A nanobody against a Sphingobium DUF1330 protein

The surface that this nanobody covered on its target, a DUF1330 domain-containing protein from Sphingobium, was made of a helix, the turn following it, neighboring strands and the beginning of another helix. It offered prolines, alanines and aromatic rings for packing, along with glutamates and exposed backbone for polar partners. All structures were computed, and effects on binding were judged from a model's assessment of the interface rather than measured.

Target sequence: MPMPTTMVVHMRIHDSGWLREYSEAVPPLLAEYGAYSFSAGKQVHRLEGTAPPPDRIAVIEFPSREAVEAFMADERYQKYKHMREAGSSSQIFIYPNAVPARGFA

Starting nanobody: QVQLVESGGGLVQAGGSLKVSCAASGRTSSIIYMAWFRQAPGKEREFVSGIGKKGFAFYADSVKGRFTISRDNTKNTVSLQMDSLKPEDTAVYYCAAVTSASVNYRGPSSYDYWGQGTQVTVSS

The two are predicted to dock like this:
């Protein structure tokens, strides 16, 4: 049984001109892979530590690591991946859910 | 629009197997995600399993390892193979579909289209 996999995105935005097109096109692609967004935060505050906070944090659940890999490799996503790479500095982390995540309402 | 029709429900002994199917018709190319929900007497409708267009699936904890969802995009069908059935699996099973992007596919309010349901009864 594949384990659900959480993706966490830390994004620092350099240019906002790509965001509308990205936000319209990417969610339907994610949905095809069964991905489910838990949250997206735009007012990120540092509570502890020395690293500056990202501008945005997104948390997305995928059915499996294989689903993450397939989504990231999808030819239709590559245009939007390049938009994100050109318009932001992003760190993307994934980890398997050892305990099944509870969905948000 | 989209119409969903379930089939394959019935009576089965505990430990047995059953397969339910859902046939979609209408504007089926617009379907992004399909799911099975179930509702037992006196309980809320609950998510069982869902599958995206690319074949990747989620399962509720209570059915992991026993149920398998599959999707045939050419026949516009979704099936749920239910093995090692238990009396607590007794419920009306509903097929549901999403045609627009949504952030919570486990919640019934995210689904645009629903079938009429098919009864699954597991005897002890």
């Amino acid at each position: 049984m594949p384990m659900p996999t959480t993706m966490v995105v830390h994004m620092r935005i350099h240019d906002s001109g790509w965001l509308r097109e990205y936000s319209e096109a990417v969610p339907p692609l994610l949905a095809e892979y069964g991905a489910y967004s838990f949250s997206a935060g735009k007012q990120v505050h540092r509570l502890e530590g020395t690293a500056p906070p990202p501008d945005r944090i997104a948390v997305i659940e995928f059915p499996s690591r294989e689903a993450v890999e397939a989504f990231m490799a999808d030819e239709r996503y590559q245009k939007y991946k390049h938009m994100r790479e050109a318009g932001s500095s992003s760190q993307i982390f994934i980890y398997p859910n050892a305990v099944p995540a509870r969905g948000f309402a | 629009q989209v119409q969903l029709v379930e089939s394959g429900g019935g009576l089965v002994q505990a430990g047995g197997s059953l397969k339910v199917s859902c046939a979609a018709s209408g504007r089926t190319s617009s379907i992004i995600y399909m799911a099975w929900f179930r509702q037992a007497p006196g309980k809320e409708r609950e998510f069982v399993s869902g599958i995206g267009k690319k074949g990747f699936a989620f399962y509720a904890d209570s059915v992991k390892g026993r149920f398998t969802i599959s999707r045939d995009n050419t026949k516009n069908t979704v099936s749920l193979q239910m093995d090692s059935l238990k009396p607590e699996d007794t419920a009306v099973y509903y097929c549901a579909a999403v045609t627009s992007a949504s952030v919570n596919y486990r919640g019934p309010s995210s689904y645009d289209y629903w079938g009429q349901g098919t009864q699954v009864t597991v005897s002890s």

Residues are numbered sequentially along each chain, without an antibody numbering scheme. At the start, CDR1 lay against target A31, E32 and G34, CDR2 reached from target E32 to the patch around P63, and CDR3 touched target P27, P28, S37 and E61. Every mutation was in the nanobody, and each variant was made from and compared with the best design so far, the incumbent.

G52E, in CDR2, was predicted to destabilize the complex severely. The glycine had only grazed target A31, E32 and G34, and the variant had no reliable pose. A glutamate probably lacked room there and would have brought negative charge toward target E32.

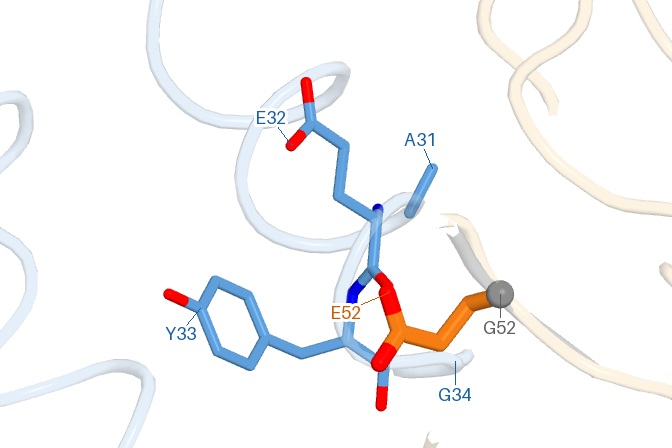
G52E overlaid on the earlier pose near target A31 to G34, with the old side chain gray, the new one orange and target residues blue. Throughout, dashed lines are the polar contacts of just the one model drawn; a bond that most other predictions lack is treated as absent in the text.

With I32H/F56L, predicted affinity fell sharply, and the model could not place the binder with confidence. I32 in CDR1 had rested on target A31 and E32, and F56 in CDR2 on target Y33, P63, E66, A67 and A70. Either a more polar residue at 32 or the loss of the broad ring at 56 could have been responsible.

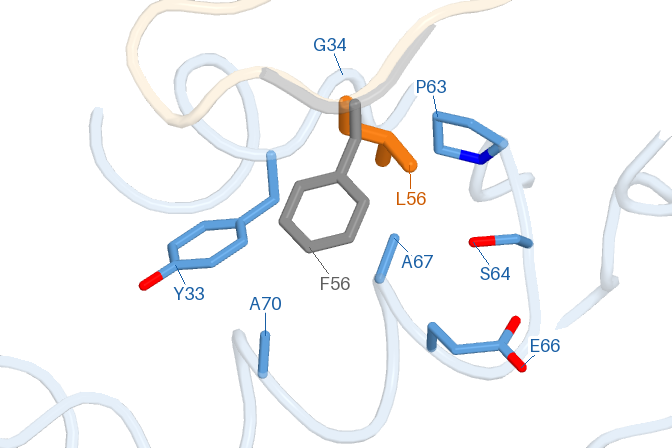
F56L overlaid on the earlier pose among target Y33, P63, E66, A67 and A70.

The CDR2 pair K54G/F58L was far less likely to bind, by the model, and also left the pose uncertain. K54 had packed on target E32 and Y33 and made a backbone hydrogen bond with E32, though its charge lay near target R76. F58 had covered target P4, E61, F62 and P63. Both replacements removed packing surface, and their effects could not be separated.

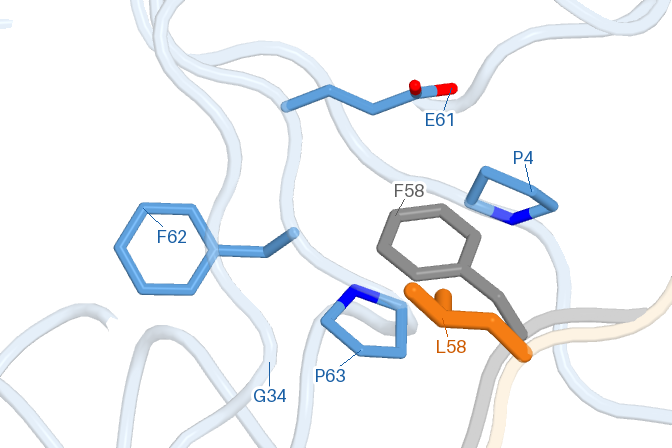
F58L overlaid on the earlier pose beside target P4, E61, F62 and P63.

A57I, also in CDR2, brought a large decrease in predicted affinity. The alanine had made only glancing contact with target P63, and no dependable pose emerged with isoleucine. A branched side chain may have crowded the loop between F56 and F58.

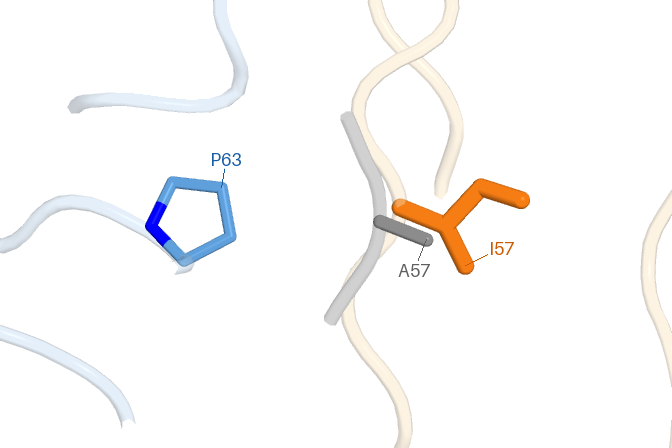
A57I beside target P63.

A57M was likewise predicted to destabilize the complex greatly, leaving no trustworthy pose. Methionine is unbranched and flexible, so the difficulty near target P63 seemed to be size more than branching.

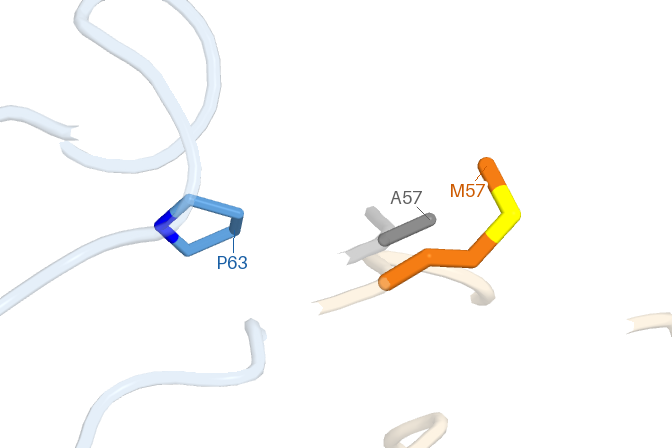
A57M beside target P63.

G52D made binding much less likely, by the model. Aspartate is shorter than glutamate, yet it too gave no settled pose in place of the glycine beside target A31, E32 and G34. Bulk, charge or the loss of glycine's backbone freedom could explain both results.

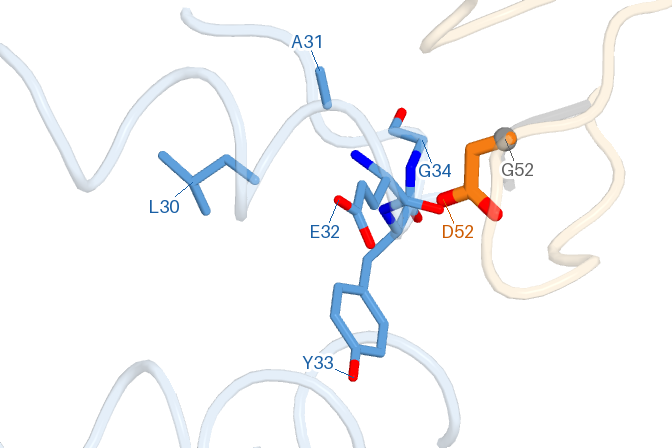
G52D overlaid on the earlier pose near target L30 to G34.

Predicted affinity dropped steeply for A57L, and the pose was again unresolved. With leucine faring like isoleucine and methionine, the light contact with target P63 did not appear to mark a pocket waiting to be filled.

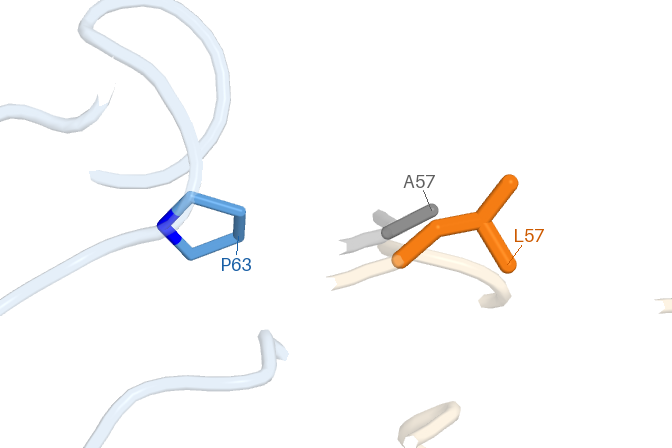
A57L beside target P63.

F58Y was predicted to stabilize the complex and became the incumbent. The ring kept its packing on target P4, E61, F62 and P63, and the tyrosine also touched G34 and hydrogen-bonded to the backbone of G34 and E61. The added hydroxyl apparently satisfied exposed main-chain groups at no cost in packing.

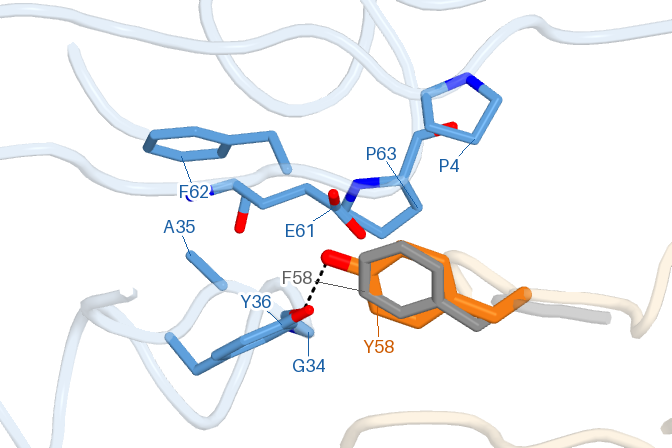
F58Y with target P4, G34, Y36, E61, F62 and P63.

S102N, in CDR3, left predicted affinity about the same and was not retained. The serine had no consistent target contact, whereas asparagine hydrogen-bonded to the backbone of target S37. Binder Y58 meanwhile lost its packing on target G34, which may have offset the new bond.

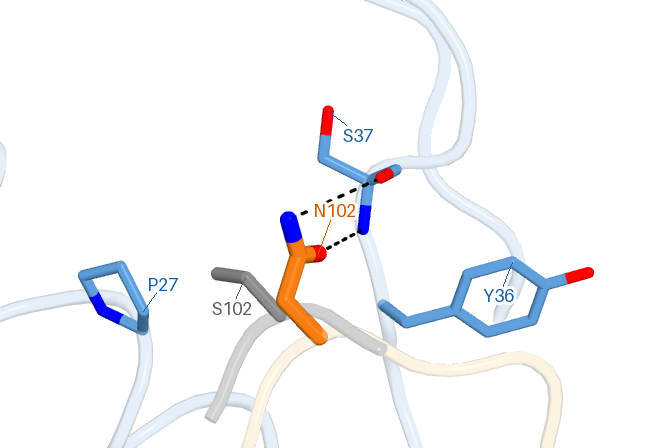
S102N near target P27, Y36 and S37.

Y33D/A57F was predicted to be strongly destabilizing, and no convincing pose was found. Binder Y33 in CDR1 had lain on target G34, and A57 had brushed P63. Phenylalanine fitted the pattern of bulky residues at 57, although exchanging a ring for an acid at 33 may also have hurt.

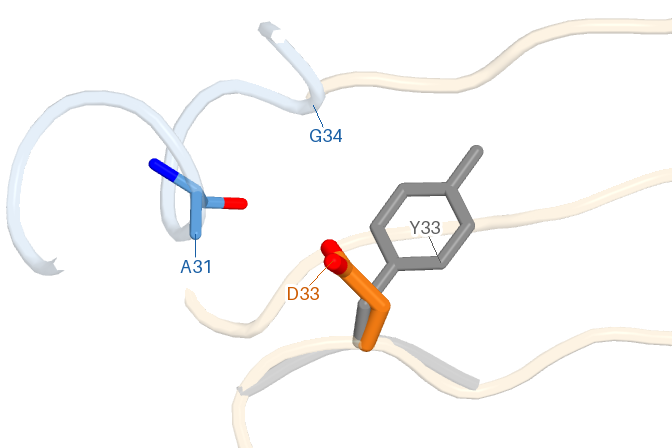
Y33D overlaid on the earlier pose near target A31 and G34.

Y105P, in CDR3, increased predicted affinity and was carried forward. In the incumbent, the tyrosine had packed on target G34 and Y36, while proline touched only Y36. The contacts did not explain the gain, but proline restricts the backbone and may have held the loop in a suitable shape.

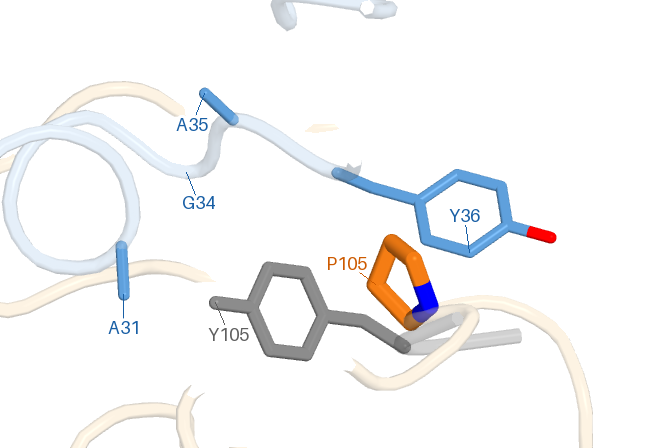
Y105P with target A31, G34, A35 and Y36.

The neighboring mutation R106L was much less likely to bind, by the model. The arginine's salt bridge with target E61 gave way to leucine packing on target Y36. Hydrophobic contact seemed a poor substitute for a charged partner at this glutamate.

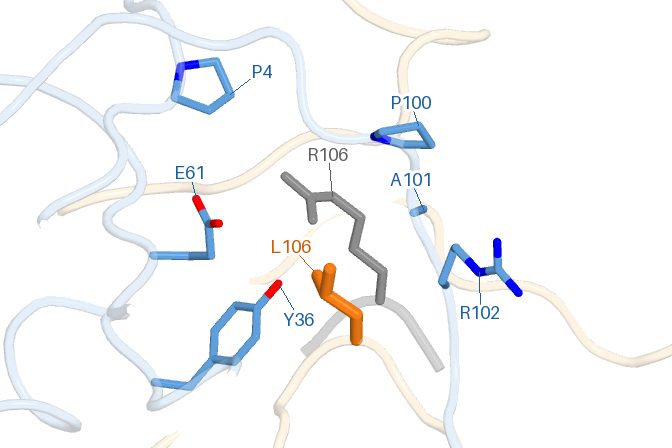
R106L near target P4, Y36 and E61.

For Y33N/A101S, predicted affinity decreased. Binder residue 33 traded packing on target G34 for a hydrogen bond to the backbone of A31, and residue 101 in CDR3 kept target P28 but lost P27. Binder I32 gained contact with target E32, while Y58 lost its packing on P4 and its backbone bonds to G34 and E61. These wider losses suggested a shifted interface, attributable to neither mutation alone.

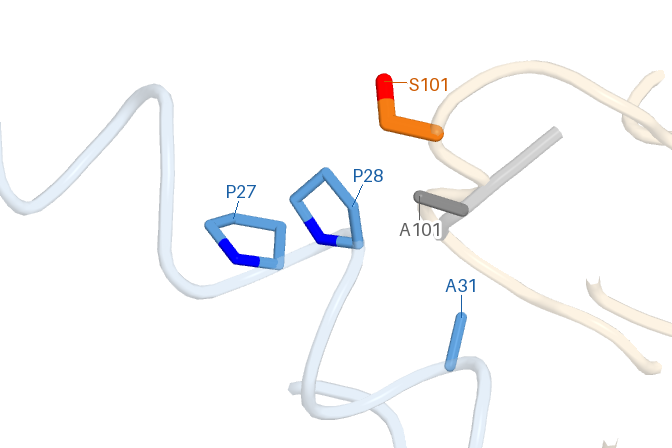
A101S against target P27, P28 and A31.

K53R/G107Y was more likely to bind, by the model, and both mutations entered the incumbent. In CDR2, arginine kept the lysine's packing and backbone-to-backbone hydrogen bond with target E32. In CDR3, neither glycine nor tyrosine at 107 touched the target consistently. The contacts left the gain, and each mutation's share of it, unexplained.

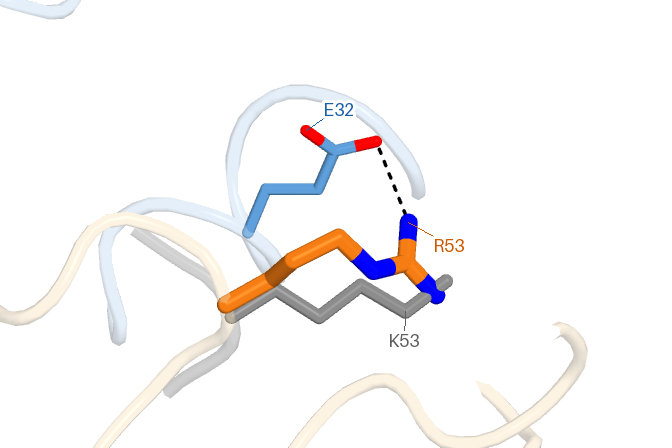
K53R beside target E32.

I32L/Y58R was predicted to stabilize the complex further and became the incumbent. Isoleucine had by then touched only target A31, whereas leucine spread over P28, A31 and E32. Arginine at 58 kept the hydrogen bonds to the backbone of target G34 and E61, packed on Y36 and P63, and added a salt bridge with E61, giving up contacts that included P4 and F62. Both changes plausibly helped.

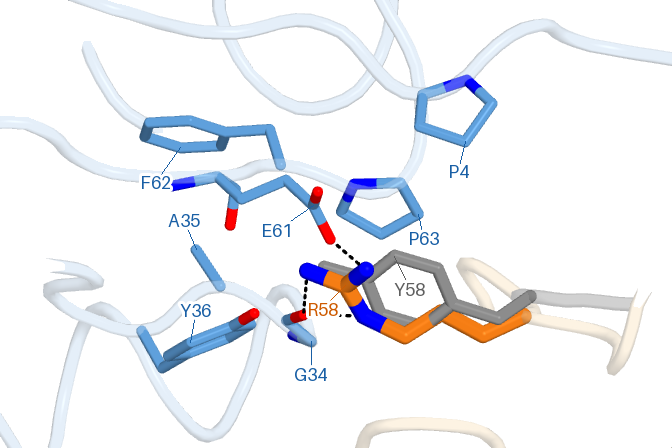
Y58R with target P4, G34, Y36, E61, F62 and P63.

R58Y/S102N lowered predicted affinity. Tyrosine preserved the backbone bonds to target G34 and E61 but could not form the salt bridge. Residue 102, which as serine now rested on target P27, instead packed on S37 and bonded to its backbone, and binder L32 lost target E32. The new contacts apparently did not cover the losses.

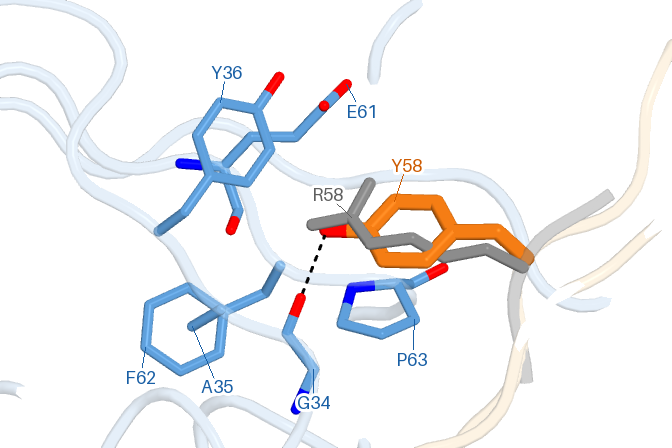
R58Y with target G34, Y36, E61, F62 and P63.

R58Y alone was also predicted to destabilize the complex. Tyrosine recovered its packing on target P4, G34, E61 and F62 and kept the backbone bonds, but lacked the salt bridge and the contact with Y36. This reversion isolated a benefit of arginine, most plausibly from pairing with target E61.

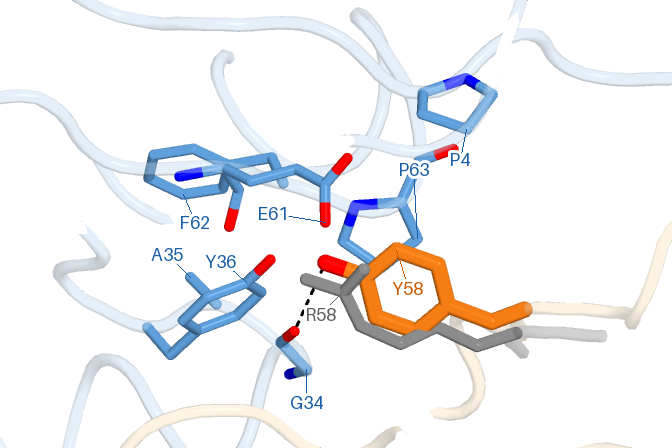
R58Y with target P4, G34, Y36, E61, F62 and P63.

Y33I/R58Y was less likely to bind, by the model. Isoleucine only skimmed target A31 and G34, where binder Y33 had packed on G34. Residue 58 again kept its backbone bonds without the salt bridge, and binder L32 lost target E32. Since R58Y was unfavorable by itself, the effect of Y33I remained uncertain.

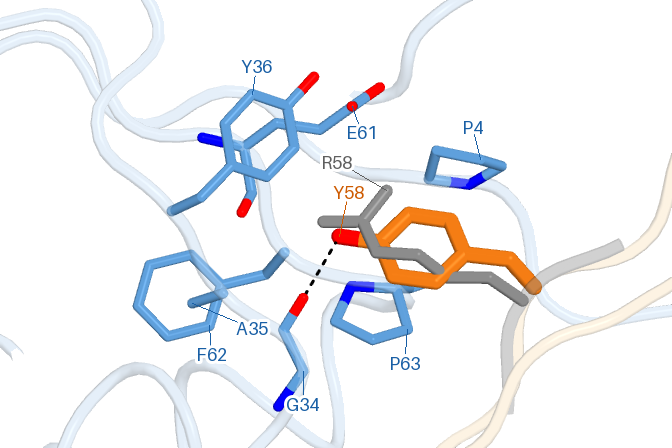
R58Y near target P4, G34, Y36, E61 and P63.

L32Y decreased predicted affinity. Tyrosine still packed on target P28 and A31 but lost the leucine's contact with E32, suggesting that a large flat ring fitted this helix less well than an aliphatic chain.

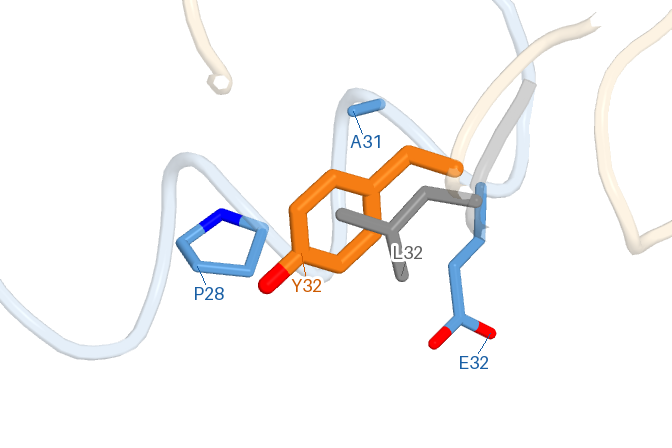
L32Y against target P28, A31 and E32.

The best design overall was therefore the incumbent established by I32L/Y58R, carrying I32L/K53R/F58R/Y105P/G107Y relative to the start. It had a confidently modelled interface and was predicted to bind far better than the starting nanobody.

Final nanobody: QVQLVESGGGLVQAGGSLKVSCAASGRTSSILYMAWFRQAPGKEREFVSGIGRKGFARYADSVKGRFTISRDNTKNTVSLQMDSLKPEDTAVYYCAAVTSASVNPRYPSSYDYWGQGTQVTVSS

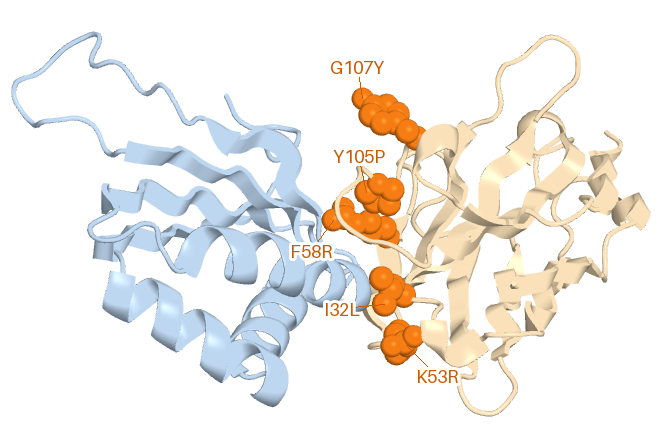
The final complex, with the target pale blue, the binder pale orange and side chains that differ from the start as orange spheres.

On this target, the predictions favored a residue at binder position 58 that could hydrogen-bond to the backbone of target G34 and E61, with tyrosine preferred to phenylalanine and arginine, which also paired with E61, preferred to tyrosine. Along the target helix, they favored leucine over tyrosine at binder position 32, against P28, A31 and E32. Against target Y36, they favored proline at binder position 105, beside a hydrogen bond from binder N104.

The rest of the modelled interface rested on binder F56 over target Y33, P63 and the adjoining helix, binder R53 and K54 at target E32, binder Y33 on target G34, binder Y59 on target M1, and binder A101 and S102 at the target helix's prolines. These residues were mostly changed only in pairs or not at all, so their individual requirements were less certain, as was the role of binder Y107. The predictions argued against acids in place of binder G52, bulky hydrophobic residues in place of A57, and leucine in place of R106, although R106 was tested before R58 took up the salt bridge with target E61.